Nanobody mutations at the helix and strand surface of Babesia glutaredoxin-1

The nanobody covered a surface of Babesia glutaredoxin-1 formed by the N-terminal helix, a second helix further along the chain, and neighbouring strands joined by a short turn. All structures and binding outcomes described here came from a structure prediction model, and none was measured.

Target sequence: METAEISAWINDHLAKSKVVVFSRSTCPYCVKASGILMGEAPSDVTIVDLDDNPNRPAIMEYFRETTGAATVPRVFIGGKFYGDCSKTVSTLQSGELRKALQNAGCHLK

Starting nanobody (VHH): QVQLVESGGGSVQAGGSLRLSCAASGSISSFKVMGWFRQAPGKEREGVAALSIRFGNTYYADSVKGRFTVSLDNAKNTVYLQMNSLKPEDTALYYCAADAKYDFPSLYPSAYDYWGQGTQVTVSA

A model of the two together, with the target as the first chain:
Amino acid sequence: METAEISAWINDHLAKSKVVVFSRSTCPYCVKASGILMGEAPSDVTIVDLDDNPNRPAIMEYFRETTGAATVPRVFIGGKFYGDCSKTVSTLQSGELRKALQNAGCHLK
Amino acid sequence: QVQLVESGGGSVQAGGSLRLSCAASGSISSFKVMGWFRQAPGKEREGVAALSIRFGNTYYADSVKGRFTVSLDNAKNTVYLQMNSLKPEDTALYYCAADAKYDFPSLYPSAYDYWGQGTQVTVSA
């Protein structure tokens, strides 16, 4: 799959939800980050499972180039890369996560 | 300090065409993505089109697909929005925007750190 097709695929997801988590179902960090985000803004979160995606290696390399790491979760808020699980946890604790979600127009619980 | 300057706005009858330009004060290759946004009076700013500088892929709002085309001229440091088959509903202040950090041509305004001042497009019935 070419880079332009991967970019379009990612952006189609980013256009449909204010919070998007690229995830693998067996990843404990993905489960934790997704749980936090669903707890804060349940109607605005989409979790994109990469388990059965044949293009996963190319998607992860695209994330390495564009976000600095080929790891999951990749959390996007308001169409902009936010961080991984560690960022989600630390900013939940500081209150910065709720501010980021509000700024993106999410409906907070 | 990088500045974005829009031009090419104006008044046109429905069915007409306009081409907007967005010039960067520095090299446009210092950005990763460029986007076009619009805001009609009393409405929220909405994404219209976006383009990856590196990869060349584009992304459009459903309301403009097939009518608007975003393109890049590296030699002129300029991004264009060709607007065809214009409708009165397209009347708005049009902004260009850019981001230097992430290569995600998003239609969300929050994805962009750099903004122009806007150029007015008015489409009369």

Residues are numbered sequentially along each chain, without an antibody numbering scheme. In the starting model, the binder's CDR2 lay along the target's N-terminal helix, from T3 to A15, and also reached Y62 and E65 on the second helix. CDR3 covered a largely hydrophobic patch between the helices and target F76, and extended over target G78, K80 and F81. Each mutation was made in the binder, and each mutant was compared with the incumbent, the best design up to that point.

1. F104I, in CDR3, scored far above the starting design and became the incumbent. The phenylalanine had contacted target I10, L14, Y62, F63, T66, T67 and F76, whereas isoleucine kept only Y62, T66 and F76. The surroundings shifted too: binder F55 moved from target Y62 to E65, binder Y59 gained target A8, binder Y102 exchanged target K80 for T67, and binder D103 lost its backbone hydrogen bond to target Y62. The smaller hydrophobic side chain may have let the loop settle more comfortably, despite touching less of the target.

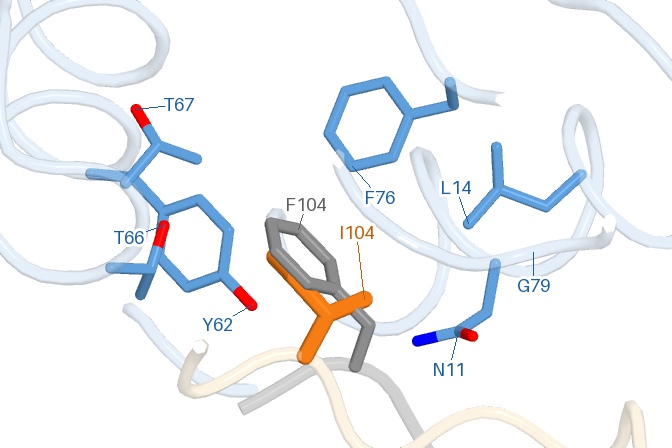
F104I near target Y62, T66 and F76, with the old side chain in gray, the new one in orange and target residues in blue. In every panel, a dashed line is a polar contact in that particular model; the text counts only contacts that most of the models share.

2. Y102K scored far below the incumbent. The CDR3 tyrosine had rested against target T67 and F81, but with lysine the model could not place the binder reliably. Lysine lacks a flat aromatic face, and its positive charge may also have been unwelcome near target K80.

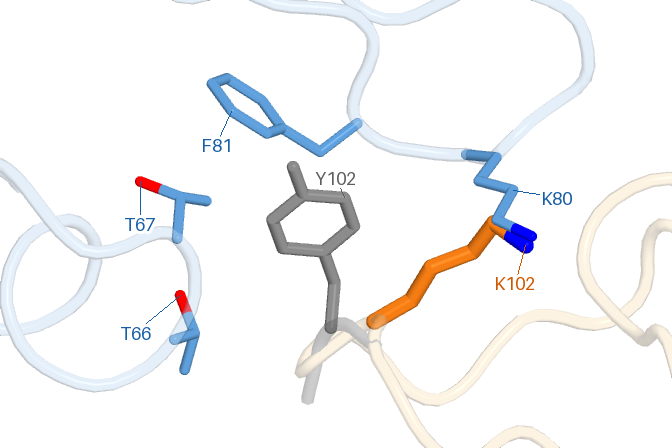
Y102K laid onto the incumbent's pose, with target T66, T67, K80 and F81.

3. Y108L was a poorer predicted binder than the incumbent. This CDR3 tyrosine had hydrogen-bonded to the backbone of target L14 and S17 while lying against L14, A15, G78 and G79. Leucine retained only the glycine contacts. Binder S110 and A111 made new contacts around the same turn, but binder S106 lost its hydrogen bond to the target G79 backbone. A purely hydrophobic side chain seemed ill suited to this stretch of exposed backbone.

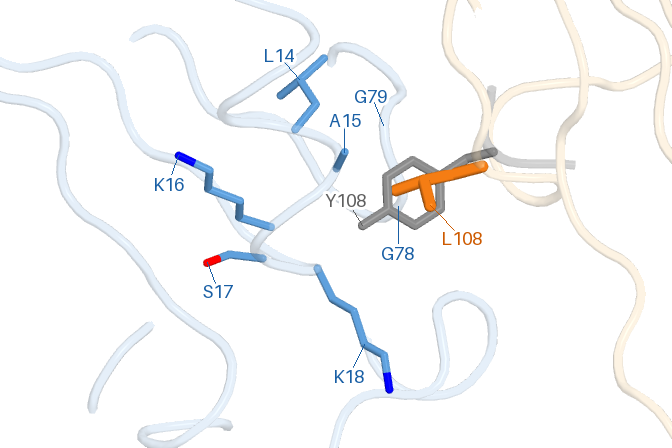
Y108L beside target L14, A15, S17, G78 and G79.

4. With D99S, the design fell far below the incumbent. The CDR3 aspartate had formed a salt bridge with target K80, and no dependable complex was predicted once it was replaced. Serine is short and neutral, so the loss of the charge pair was the likely cause.

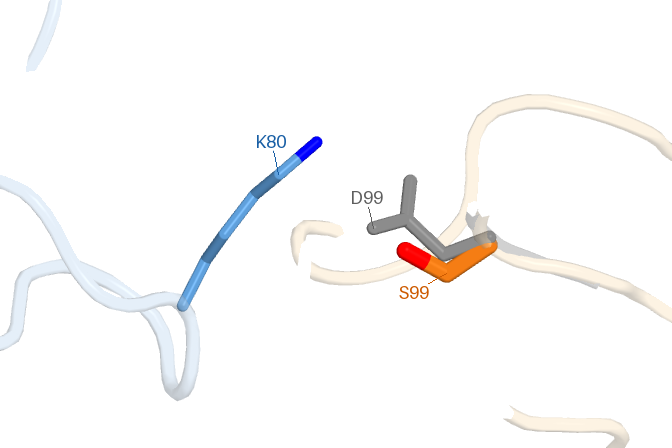
D99S superimposed on the incumbent's pose, next to target K80.

5. Y102F scored below the incumbent. Phenylalanine preserved the packing against target T67 and F81. Elsewhere, binder Y108 gained a hydrogen bond to the target A15 backbone, while binder D103 lost the backbone hydrogen bond it had been making with target T66. The ring apparently sufficed to maintain a pose, and the hydroxyl may have helped indirectly by positioning the adjoining loop.

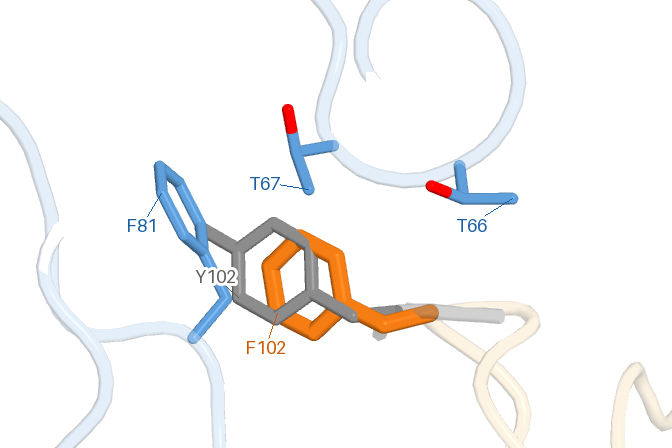
Y102F with target T66, T67 and F81.

6. D103H gave a far poorer predicted binder. The CDR3 aspartate had packed against target T66, with a hydrogen bond between their backbones, and the histidine mutant had no trustworthy pose. Histidine could in principle make the same backbone bond, so the contacts alone did not explain the result.

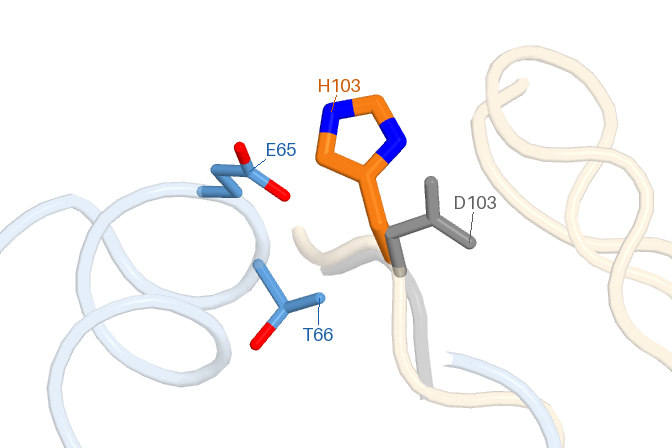
D103H near target E65 and T66.

7. A111T, also in CDR3, scored below the incumbent. Threonine lay against target K80 as alanine had, but the salt bridge from binder D99 to that lysine disappeared. So did the contact of binder I104 with target Y62 and the hydrogen bond from binder S106 to the target G79 backbone. The larger, branched side chain probably nudged the loop out of position.

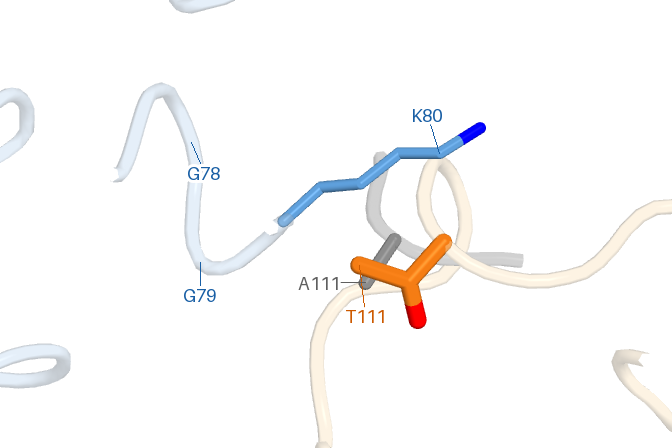
A111T alongside target G78, G79 and K80.

8. Y108S was a better predicted binder and replaced the incumbent, joining F104I. Serine gave up the tyrosine's packing and its hydrogen bonds to target L14 and S17, and instead formed a hydrogen bond to the backbone of target G78. Taken with the leucine result, this suggested that a well-placed polar group mattered more here than buried surface.

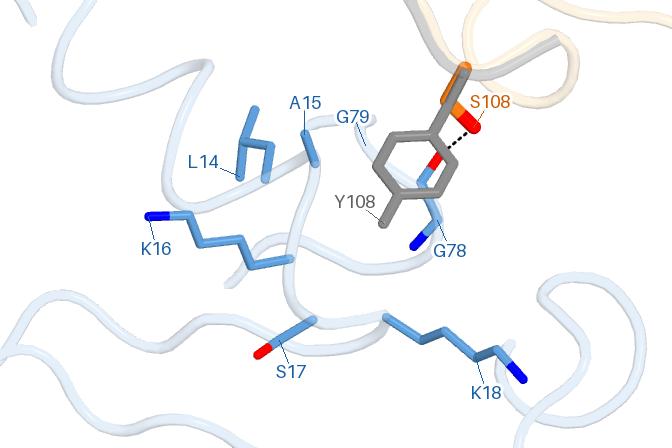
Y108S with target L14, A15, S17, G78 and G79.

9. D103S scored far below the new incumbent. The aspartate's packing and backbone hydrogen bond with target T66 gave way to an uncertain binding pose. A small replacement had now fared as badly as a large one, so crowding could not account for both. Aspartate may have supported the shape of CDR3, although the contacts did not establish this.

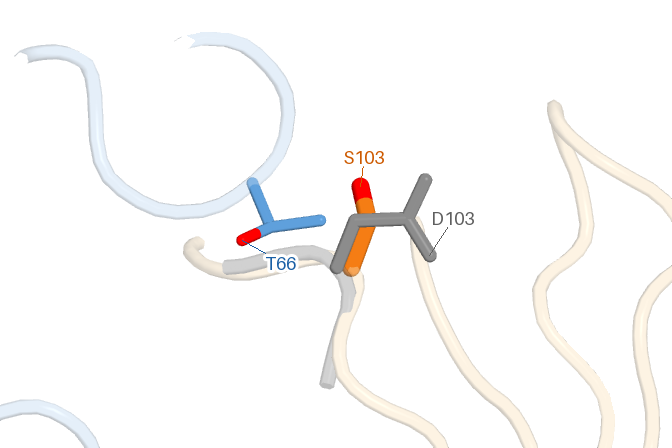
D103S next to target T66.

10. D113Y produced a far poorer predicted binder. Like binder D99, this CDR3 aspartate had been paired with target K80, and with tyrosine the model found no convincing arrangement of the complex. The mutation both removed charge and added bulk, but the parallel with D99S suggested that the lysine needed both acidic partners.

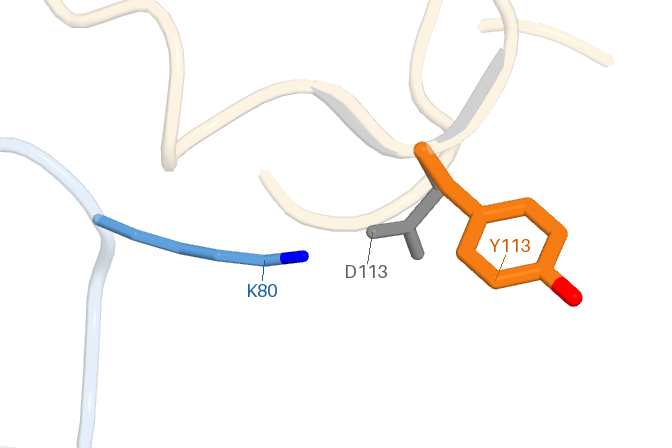
D113Y laid onto the incumbent's pose, beside target K80.

11. Y102T left the design far below the incumbent. Where tyrosine had packed against target T67 and F81, threonine yielded no reliable pose. It retained a hydroxyl but lacked the reach and breadth of the ring, which pointed to the aromatic group as the more important feature.

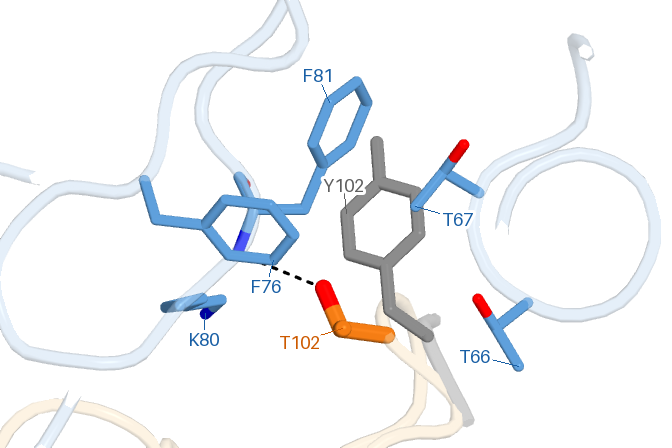
Y102T among target T66, T67, F76, K80 and F81.

12. S108F scored below the incumbent. Phenylalanine restored packing against target L14, A15, G78 and G79, at the cost of the serine's hydrogen bond to the G78 backbone. As with leucine, hydrophobic contact appeared to be an inadequate substitute for hydrogen bonding at this position.

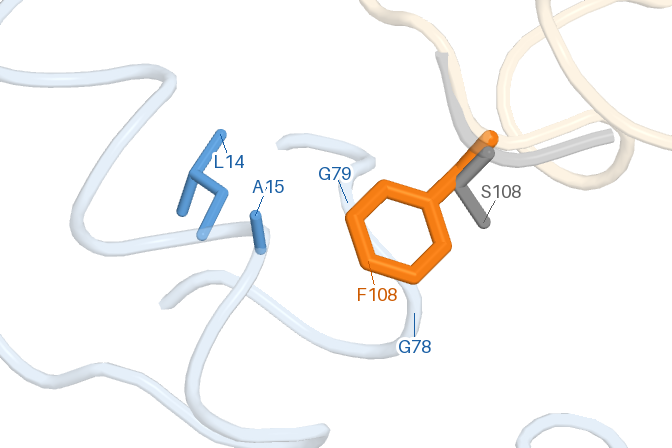
S108F with target L14, A15, G78 and G79.

13. Y102K, now made in the background carrying S108, was again a far poorer predicted binder. The tyrosine's contacts with target T67 and F81 were once more replaced by an unresolved pose. The improvement further along CDR3 evidently did not relieve the need for a ring here.

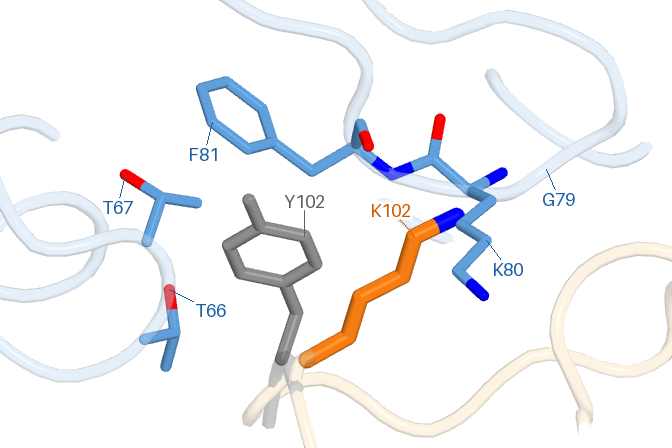
Y102K superimposed on the incumbent's pose, with target T66, T67, G79, K80 and F81.

14. N57L, in CDR2, scored below the incumbent. Asparagine had touched target A4 and hydrogen-bonded to S7 on the N-terminal helix. Leucine packed against target T3 and A4 but could not form that bond. Binder F55 also lost its contact with target T3, while binder Y102 gained one with target K80. The polar link to S7 was probably worth more than the added hydrophobic surface.

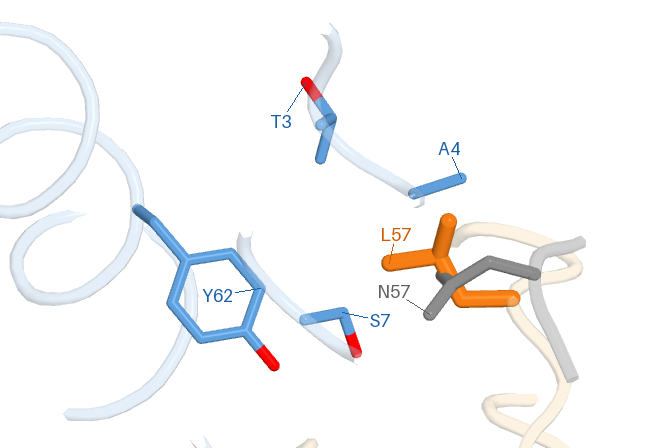
N57L near target T3, A4, S7 and Y62.

15. D99E scored above the incumbent and was carried forward with F104I/Y108S. Glutamate maintained the salt bridge to target K80, so the contacts offered no direct explanation for the gain. Its extra methylene may have allowed better geometry while preserving the charge that serine had removed.

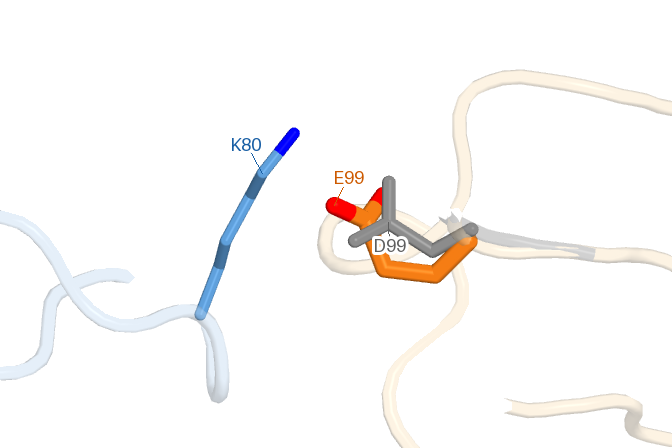
D99E beside target K80.

16. Y59Q was a far poorer predicted binder than the incumbent. This CDR2 tyrosine had lain across target A8, N11 and D12 and hydrogen-bonded to D12, whereas the glutamine mutant could not be positioned with confidence. Glutamine can also form hydrogen bonds, which suggested that the rigid ring resting on the helix was the main loss.

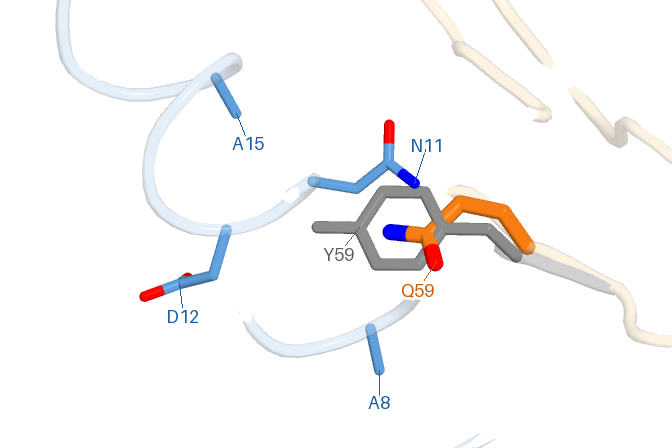
Y59Q with target A8, N11, D12 and A15.

17. Y102P scored far below the incumbent. No credible pose remained after the tyrosine that packed against target T67 and F81 was removed. Proline restricts the backbone and may have distorted CDR3, but the absence of an aromatic ring, shared with lysine and threonine, was the simpler explanation.

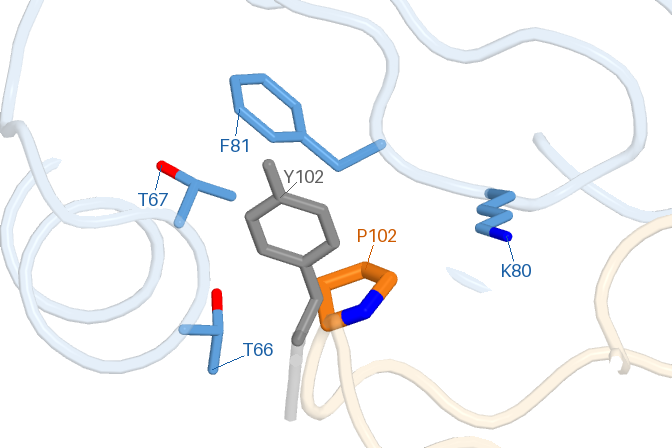
Y102P near target T66, T67, K80 and F81.

The best design overall was D99E/F104I/Y108S, with all its mutations in CDR3. It was a far better predicted binder than the starting nanobody, and its interface was modelled with confidence.

Final sequence: QVQLVESGGGSVQAGGSLRLSCAASGSISSFKVMGWFRQAPGKEREGVAALSIRFGNTYYADSVKGRFTVSLDNAKNTVYLQMNSLKPEDTALYYCAAEAKYDIPSLSPSAYDYWGQGTQVTVSA

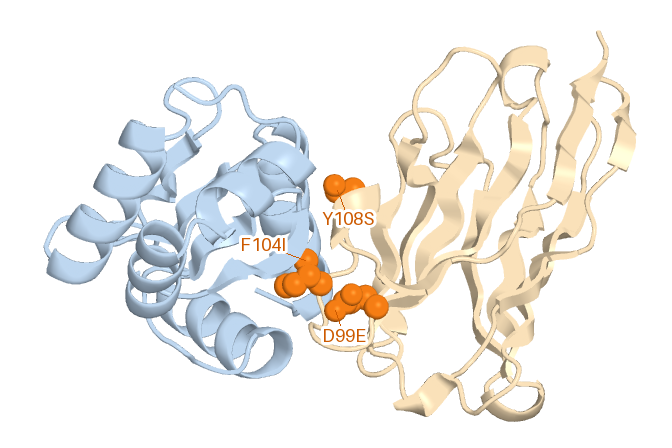
The final complex, with the target in pale blue, the binder in pale orange and the side chains that differ from the start as orange spheres.

Against this target, the predictions favoured acidic side chains at binder positions 99 and 113 to pair with target K80, with glutamate preferred to aspartate at 99. The neighbouring alanine at binder position 111 was best left small. They also favoured tyrosine at binder position 102, against target T67 and F81, and at 59, along the N-terminal helix. The hydrophobic patch around target Y62, T66 and F76 suited isoleucine at binder position 104 better than phenylalanine, with aspartate retained beside it at 103.

Polar sites were best served by hydrogen-bonding side chains: serine at binder position 108 for the target G78 backbone, and asparagine at 57 for target S7. Binder R54, F55, P105, S106 and S110 also contacted the target in the final model, but were never varied. The predictions argued against neutralising the acidic CDR3 residues, removing the rings at binder positions 59 and 102, or trading hydrogen bonds for hydrophobic bulk, and a broader set of contacts was not in itself a sign of a better design.